Designing a minibinder against 4a-hydroxytetrahydrobiopterin dehydratase

The surface this binder covers is a mostly helical face of 4a-hydroxytetrahydrobiopterin dehydratase from Aliicoccus persicus. It runs out to the target's C-terminus and mixes nonpolar side chains with lysine and arginine. The binder, 64 residues long, meets it with a helix, a strand and an acidic loop. Nothing here has been made or tested, so all structures and binding effects are predictions.

Target sequence: MSVMEQVKKLEDKDWVLKNDDLIVKKFTFENHLDGANFAKKVSVYAEAVIHHPEIRIGYKEVTVGWRTYSEDGLTEKDVAGAKATDRLFKVMF

Starting binder: GITFEAVFDEEDGKEVVEFRLTGDDPQTLYKFFISDDDSDDDDYITRAELPIAFEAAKDRYLNQ

Structure prediction before any mutation:
């Protein structure tokens, strides 16, 4: 399955494709600290696989964006990152 | 006493991990197929994320 076919499946999980090179999802939380803790767990994953997302921590929400700057589009690492982000959210909450 | 553990097994030739509560009322809380390749979207976990997910789930359950 190609990267873009996998991205289409991620869109069914509320990931949004932007400019063909970034996939983004917003997560909401009951309190701000849960969001910060979630962002930390995503960052621990990013360090383990040496591929890092854009993370914005707002009040009771976290936006996670995966992209590969060295490529002209999304890669399998971005898809894997999005899937891992969703699985981490599922086990945390 | 009660512990939170990962139990590794096999189902239909595929590796699985279960995150289980043990003790007097044992429960399976999560079940994932272990795969680093593309597989079913909802039911798998990669080896890179497994220890992170385990600790997160353990913290969630033991802090309730």
């Amino acid at each position: 399955m190609s990267v873009m076919e996998q991205v289409k499946k991620l869109e069914d999980k509320d990931w949004v494709l932007k400019n063909d090179d970034l996939i983004v999802k917003k997560f909401t939380f009951e309190n701000h600290l849960d969001g910060a803790n979630f962002a930390k767990k995503v960052s621990v994953y990013a360090e383990a696989v040496i591929h890092h997302p854009e993370i914005r921590i707002g009040y009771k929400e976290v936006t996670v964006g995966w992209r590969t700057y060295s490529e002209d589009g999304l890669t399998e690492k971005d898809v894997a990152g999005a899937k891992a982000t969703d699985r981490l959210f599922k086990v945390m909450f | 006493g009660i512990t939170f553990e990962a139990v590794f097994d096999e189902e239909d030739g595929k590796e699985v991990v279960e995150f289980r509560l043990t003790g007097d009322d044992p429960q399976t809380l999560y079940k994932f197929f272990i795969s680093d390749d593309d597989s079913d979207d909802d039911d798998y976990i990669t080896r890179a994320e497994l220890p992170i997910a385990f600790e997160a789930a353990k913290d969630r359950y033991l802090n309730q």

Initially, Ile52 and Ala56 of the binder's helix rest on nonpolar target side chains, with Glu49 and Arg60 making contacts on either side. The binder's strand lays Tyr30 and Phe32 against target Val91, and its loop pairs Asp41 and Asp42 with target Lys83 and Lys13, respectively. Each step mutates the best binder so far, called the parent sequence, and is compared with it.

1. The first step combines Asp36Glu and Arg60Tyr. Asp36, in the loop, has no stable contact, while Arg60, in the helix, hydrogen-bonds to the backbone of target Lys90, Val91 and Phe93 and lies against Met92 and Phe93. The variant is predicted to lose affinity and is dropped. No reliable binding mode emerges. Tyrosine probably cannot replace arginine's spread of hydrogen-bond donors, although the two mutations are not separated.

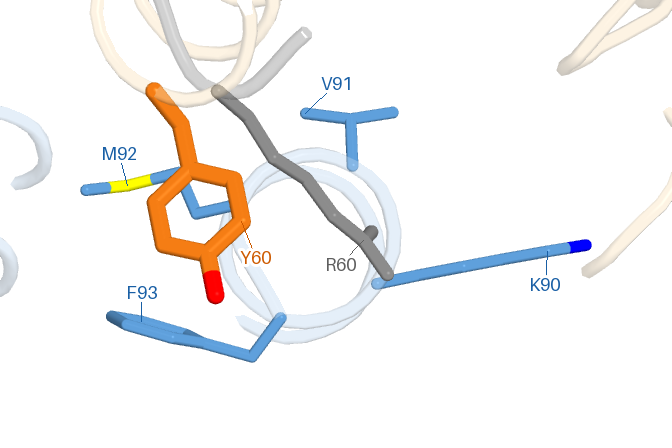
Arg60Tyr beside target Lys90, Val91, Met92 and Phe93, with the old side chain gray, the new one orange and target residues blue. Only one of the repeated predictions is pictured each time, with dashes for its possible hydrogen bonds; a bond that most other predictions lack is treated as absent in the text.

2. Ala48Val and Glu49Leu alter neighbors in the helix. Ala48 only grazes target Tyr45 and Val49, whereas Glu49 sits against target Tyr45, Ala84 and Arg87 and forms a salt bridge with that arginine. The pair is computed to be unfavorable for binding, and the parent sequence stays. The complex is too uncertain to read. Losing the salt bridge is a plausible cause, though the valine may contribute.

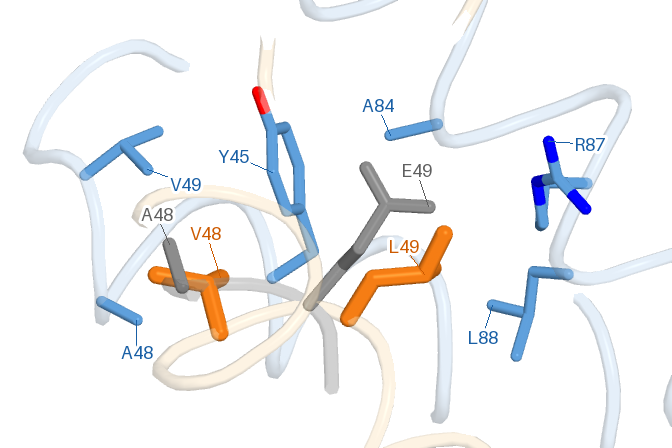
Glu49Leu and Ala48Val near target Tyr45, Val49, Ala84 and Arg87.

3. Ile52Val removes a methylene group from a helix residue that touches target Val44, Tyr45 and Leu88. The predicted effect on binding is favorable, and this becomes the parent sequence. Valine keeps Val44 and Leu88 and trades Tyr45 for Lys41. In the loop, binder Asp40 gains a backbone hydrogen bond with target Lys13 and a salt bridge to Lys83, while binder Asp42 pairs with target Lys90. The smaller side chain may let the whole binder settle more closely.

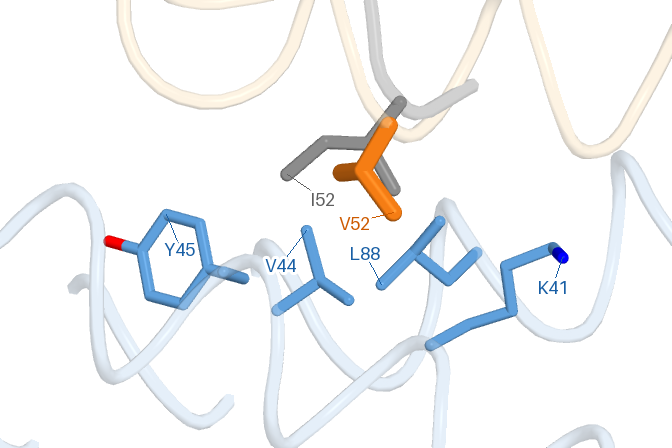
Ile52Val among target Lys41, Val44, Tyr45 and Leu88.

4. Asp38Ile replaces a loop residue that forms salt bridges with target Lys83 and Arg87. The modelled hold on the target is neither tighter nor looser, and the mutation is not kept. Isoleucine only brushes Lys83, and binder Asp40 and Asp42 lose their pairings with target Lys83 and Lys90, while binder Val52 reaches target Tyr45. These ion pairs may be worth little because water competes for the charges.

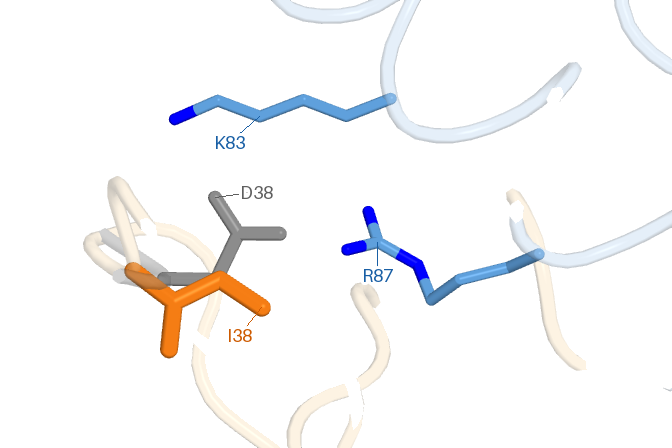
Asp38Ile next to target Lys83 and Arg87.

5. Next come Tyr44Trp in the loop and Ala53Met in the helix. Tyr44 makes a backbone hydrogen bond with target Arg87, and Ala53 has slight contact with target Leu88 and Val91. The variant is expected to keep about the affinity of the parent sequence, which stays. Tryptophan preserves the backbone bond and methionine lies against Arg87, Leu88 and Val91, while binder Asp40 leaves target Lys9. The extra bulk seems to be accommodated without net benefit.

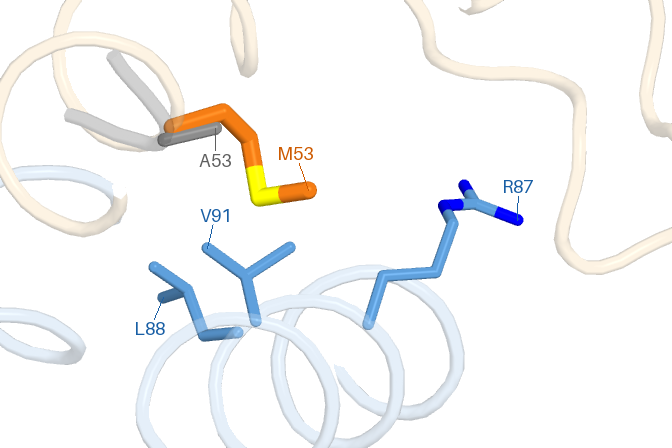
Ala53Met facing target Arg87, Leu88 and Val91.

6. Asp41Asn and Ile45Asn change two loop residues that only skim target Arg87. Together they are neutral for predicted binding and are set aside. The asparagines remain just as peripheral, while binder Phe32 gains target Val91 and binder Ala56 loses target Met92. Apparently neither side chain does much work in this arrangement.

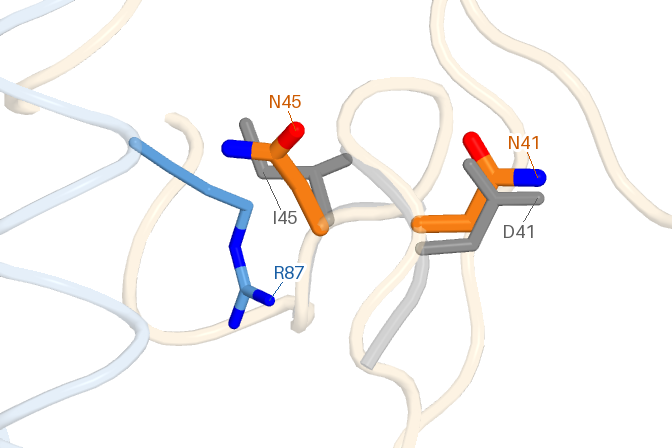
Ile45Asn and Asp41Asn near target Arg87.

7. Asp38Tyr puts an aromatic ring in place of the loop aspartate that pairs with target Lys83 and Arg87. The computed effect is unfavorable, so the parent sequence stands. Tyrosine rests on target Ala80 and Lys83. Since isoleucine gives up the same charge at no evident cost, the ring's size or shape is the likelier problem.

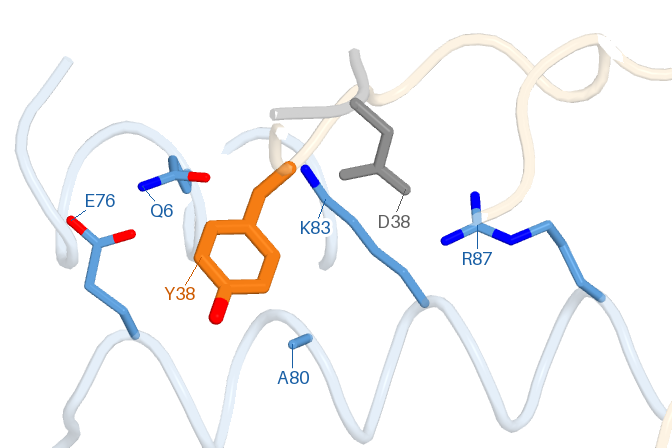
Asp38Tyr beside target Ala80, Lys83 and Arg87.

8. Val52Ile and Ala57Pro both fall in the helix, where Val52 contacts target Lys41, Val44 and Leu88 and Ala57 grazes target Val91. The predicted hold is far looser, and the pair is discarded. The binder has no dependable placement. Returning to isoleucine presumably undoes the gain of step 3, but the starting binder docks with it. The larger cost is probably proline, which lacks the amide hydrogen that a helix needs.

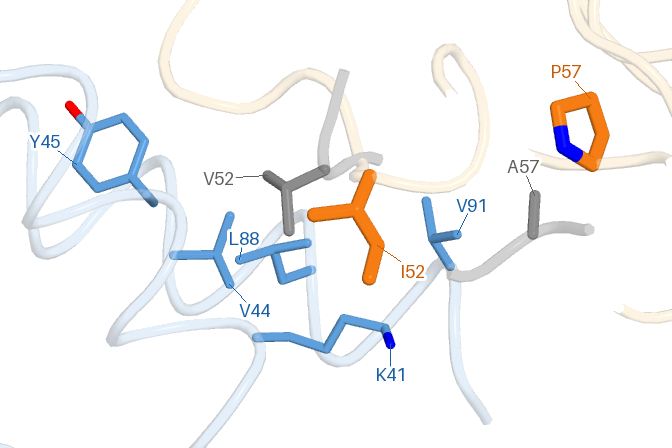
Val52Ile and Ala57Pro laid onto the parent's pose, with target Lys41, Val44, Leu88 and Val91.

9. Leu21Ile changes a strand residue with no lasting target contact, and Ala57Leu enlarges the helix residue at the edge of target Val91. This variant is predicted to gain affinity and becomes the parent sequence. Leu57 and binder Phe32 now press on Val91, although binder Tyr30 loses a hydrogen bond to its backbone and binder Ala56 loses target Met92. Better burial of Val91 is a reasonable explanation. Ile21 stays away from the target, but could act through the fold.

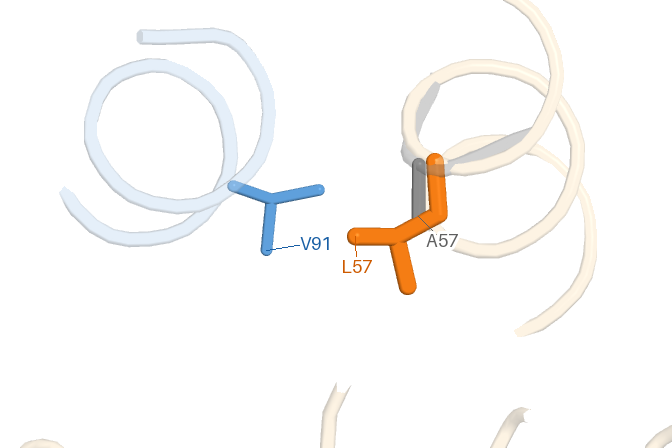
Ala57Leu beside target Val91.

10. Asp42Asn and Asp59Tyr each remove a negative charge. In the loop, Asp42 pairs with target Lys13 and Lys90, and in the helix, Asp59 pairs with target Lys41. The combination is favorable for modelled binding and is carried forward. Asn42 simply rests against Lys90, while Tyr59 hydrogen-bonds to target Asp34 and Asn37 and lies on Asn37 and Met92. Binder Ala56 shifts from target Lys41 to Met92. Tyrosine plausibly suits this mixed patch by offering both a ring to bury and a hydroxyl for polar partners.

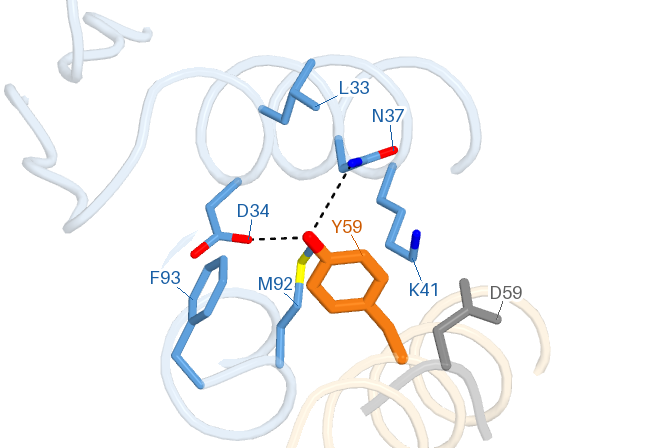
Asp59Tyr among target Asp34, Asn37, Lys41 and Met92.

11. Asn42Asp restores the charge of the loop residue lying against target Lys90. The predicted effect is neutral, and asparagine is retained. The salt bridge to Lys90 returns without apparent benefit. Because this variant differs from the parent of step 10 only by Asp59Tyr, it points to the tyrosine as the source of that gain.

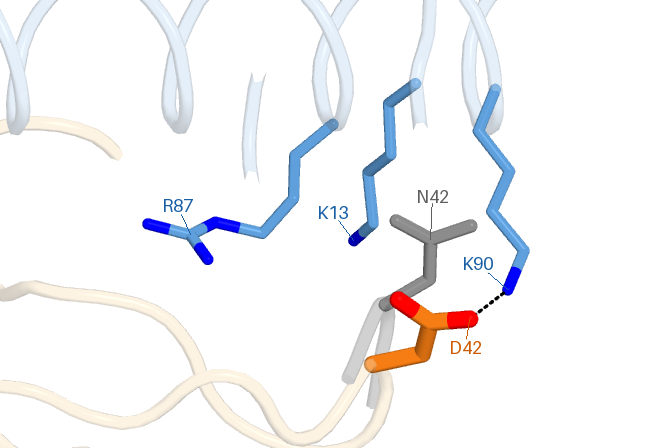
Asn42Asp near target Lys13, Arg87 and Lys90.

12. Asp37Ala and Asp38Ile remove adjacent loop charges. Asp37 has no consistent partner, while Asp38 lies on target Lys83 and forms salt bridges with it and Arg87. The computed hold is tighter, and both mutations enter the parent sequence. Ala37 remains out of contact, but Ile38 settles on target Ala80, Lys83 and Ala84. Around target Arg87, binder Asp41 gains a backbone hydrogen bond, Asn42 a hydrogen bond and Ile45 a packing contact. Binder Asp40 loses its salt bridges to target Lys9 and Lys83, and binder Phe32 leaves target Val91. Asp38Ile alone is neutral in step 4, so Ala37 or the intervening mutations may help the loop seat it.

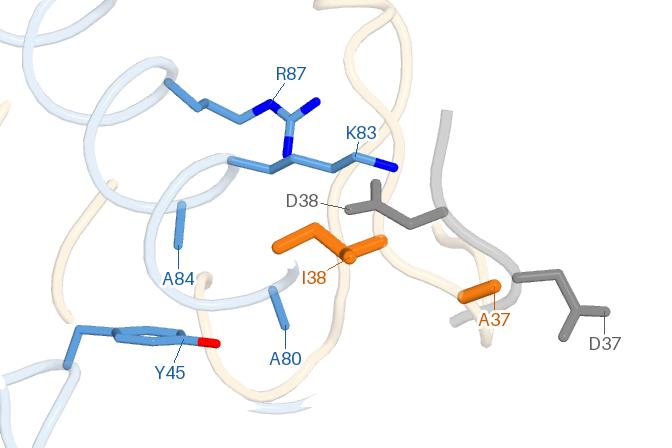
Asp38Ile and Asp37Ala near target Ala80, Lys83, Ala84 and Arg87.

13. Asn42Lys and Arg60Ala change the loop and the helix together. Asn42 hydrogen-bonds to target Arg87, while Arg60 bonds to the backbone of target Val91 and covers Met92 and Phe93. The variant is expected to lose much affinity and is dropped. No trustworthy complex is obtained. Alanine is too short for arginine's contacts, and lysine brings positive charge toward a basic patch, so either could be responsible.

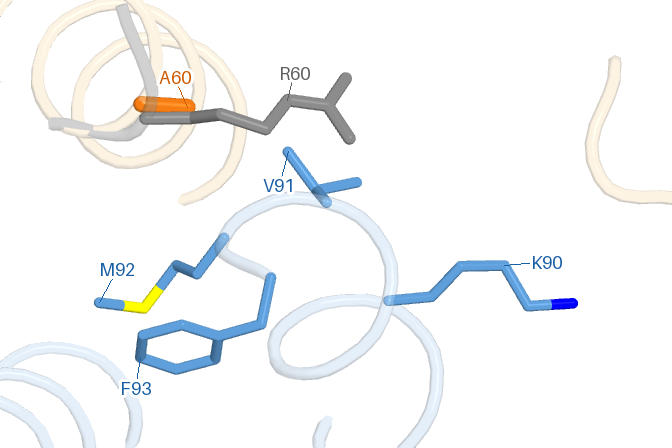
Arg60Ala beside target Lys90, Val91, Met92 and Phe93.

14. Ala48Glu lengthens a helix residue in marginal contact with target Tyr45, Ala48 and Val49. It is predicted to be neutral for binding and is not adopted. Glutamate leans on Val49 but forms no salt bridge. The position probably lies at the rim, where a charge can stay in water.

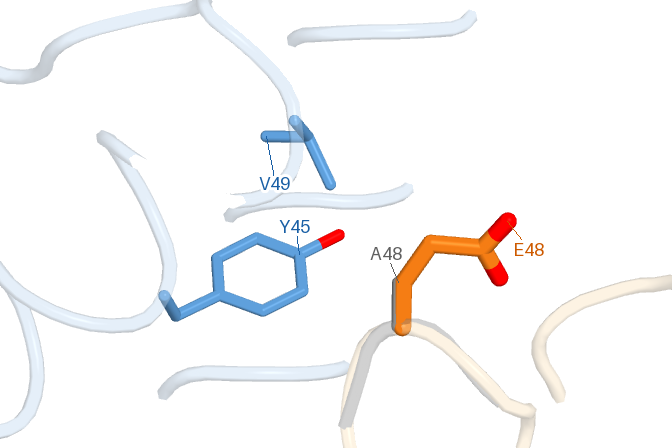
Ala48Glu near target Tyr45 and Val49.

15. Ala56Met enlarges the helix residue that sits against target Val91 and Met92. The modelled effect is strongly unfavorable, and the parent sequence stays. The binder no longer finds a well-defined position. Alanine likely fills the available room, so a longer side chain would push the helix off the target.

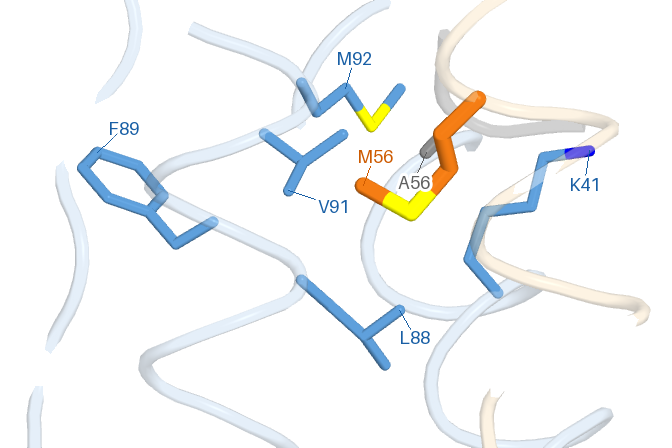
Ala56Met among target Lys41, Leu88, Phe89, Val91 and Met92.

16. Ile38Gln and Asn42Gln place glutamines in the loop, where Ile38 covers target Ala80, Lys83 and Ala84 and Asn42 hydrogen-bonds to target Arg87. The predicted hold is looser, so neither is kept. Gln38 touches only Ala80, and Gln42 moves to target Lys90. Binder Ser39 and Asp41 lose their backbone bonds with Arg87, and binder Glu49 stops packing against it. Binder Asp40 regains salt bridges to target Lys9 and Lys83, but these apparently cannot make up for the looser fit around Arg87.

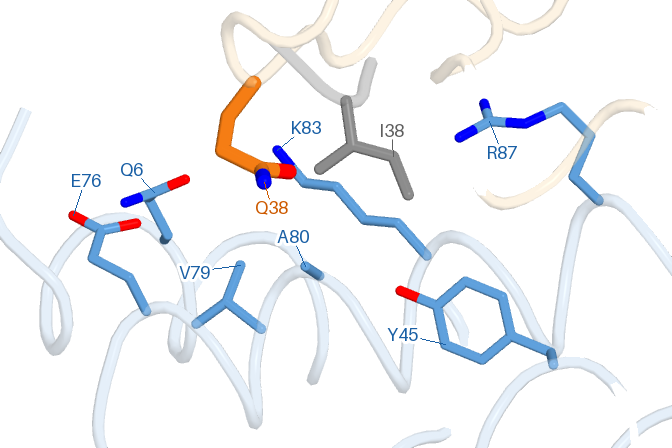
Ile38Gln beside target Ala80, Lys83 and Arg87.

17. Ile45Glu changes a loop residue packed against target Arg87, and Arg60Ile replaces the helix arginine that bonds to the backbone of target Val91 and lies on Met92 and Phe93. The variant is predicted to lose a great deal of affinity and is discarded. Its placement is unresolved. Isoleucine cannot supply arginine's hydrogen bonds, which would fit steps 1 and 13, although the glutamate may also cost something.

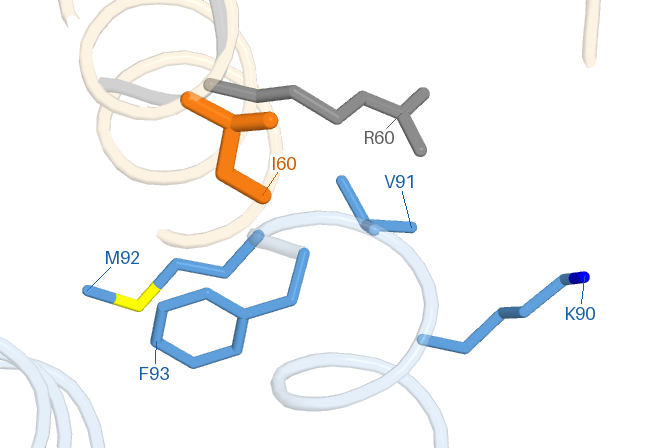
Arg60Ile laid onto the parent's pose, with target Lys90, Val91, Met92 and Phe93.

The best design is the one from step 12, carrying Leu21Ile, Asp37Ala, Asp38Ile, Asp42Asn, Ile52Val, Ala57Leu and Asp59Tyr. It is predicted to bind far better than the starting binder, with a confidently modelled interface.

Final binder: GITFEAVFDEEDGKEVVEFRITGDDPQTLYKFFISDAISDDNDYITRAELPVAFEALKYRYLNQ

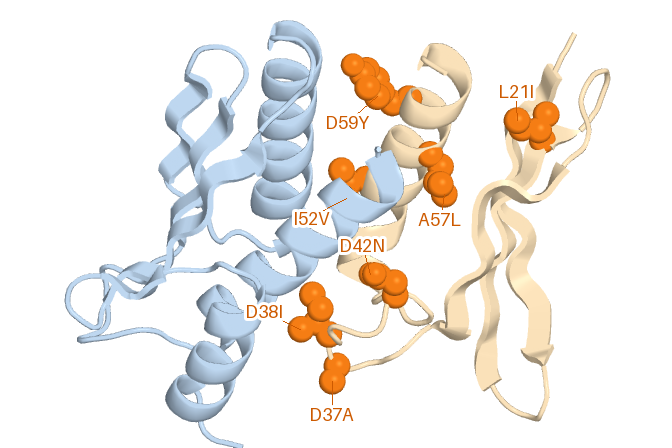
The final complex, with the target pale blue, the binder pale orange and side chains that differ from the start as orange spheres.

The predictions favor a binder helix that fits this target closely: valine at 52 against target Lys41 and Val44, alanine at 56 against Val91 and Met92, and leucine at 57 joining binder Tyr30 over Val91. Tyrosine at 59 adds packing and hydrogen bonds at target Asp34 and Asn37. They also favor keeping binder Glu49 paired with target Arg87 and binder Arg60 on the target's C-terminal residues, though neither is ever mutated alone. In the loop, they favor isoleucine at 38, alongside alanine at 37, to cover target Ala80, Lys83 and Ala84, with backbone groups and binder Asn42 hydrogen-bonding to target Arg87.

The changes to avoid, by the same predictions, are bulk at binder position 56, tyrosine at 38, and probably proline in the helix, lysine at 42 or glutamines at 38 and 42. Binder positions 44, 48 and 53 tolerate some larger side chains without gain. Despite the target's positive charges, a close fit appears to matter more than additional salt bridges from the loop.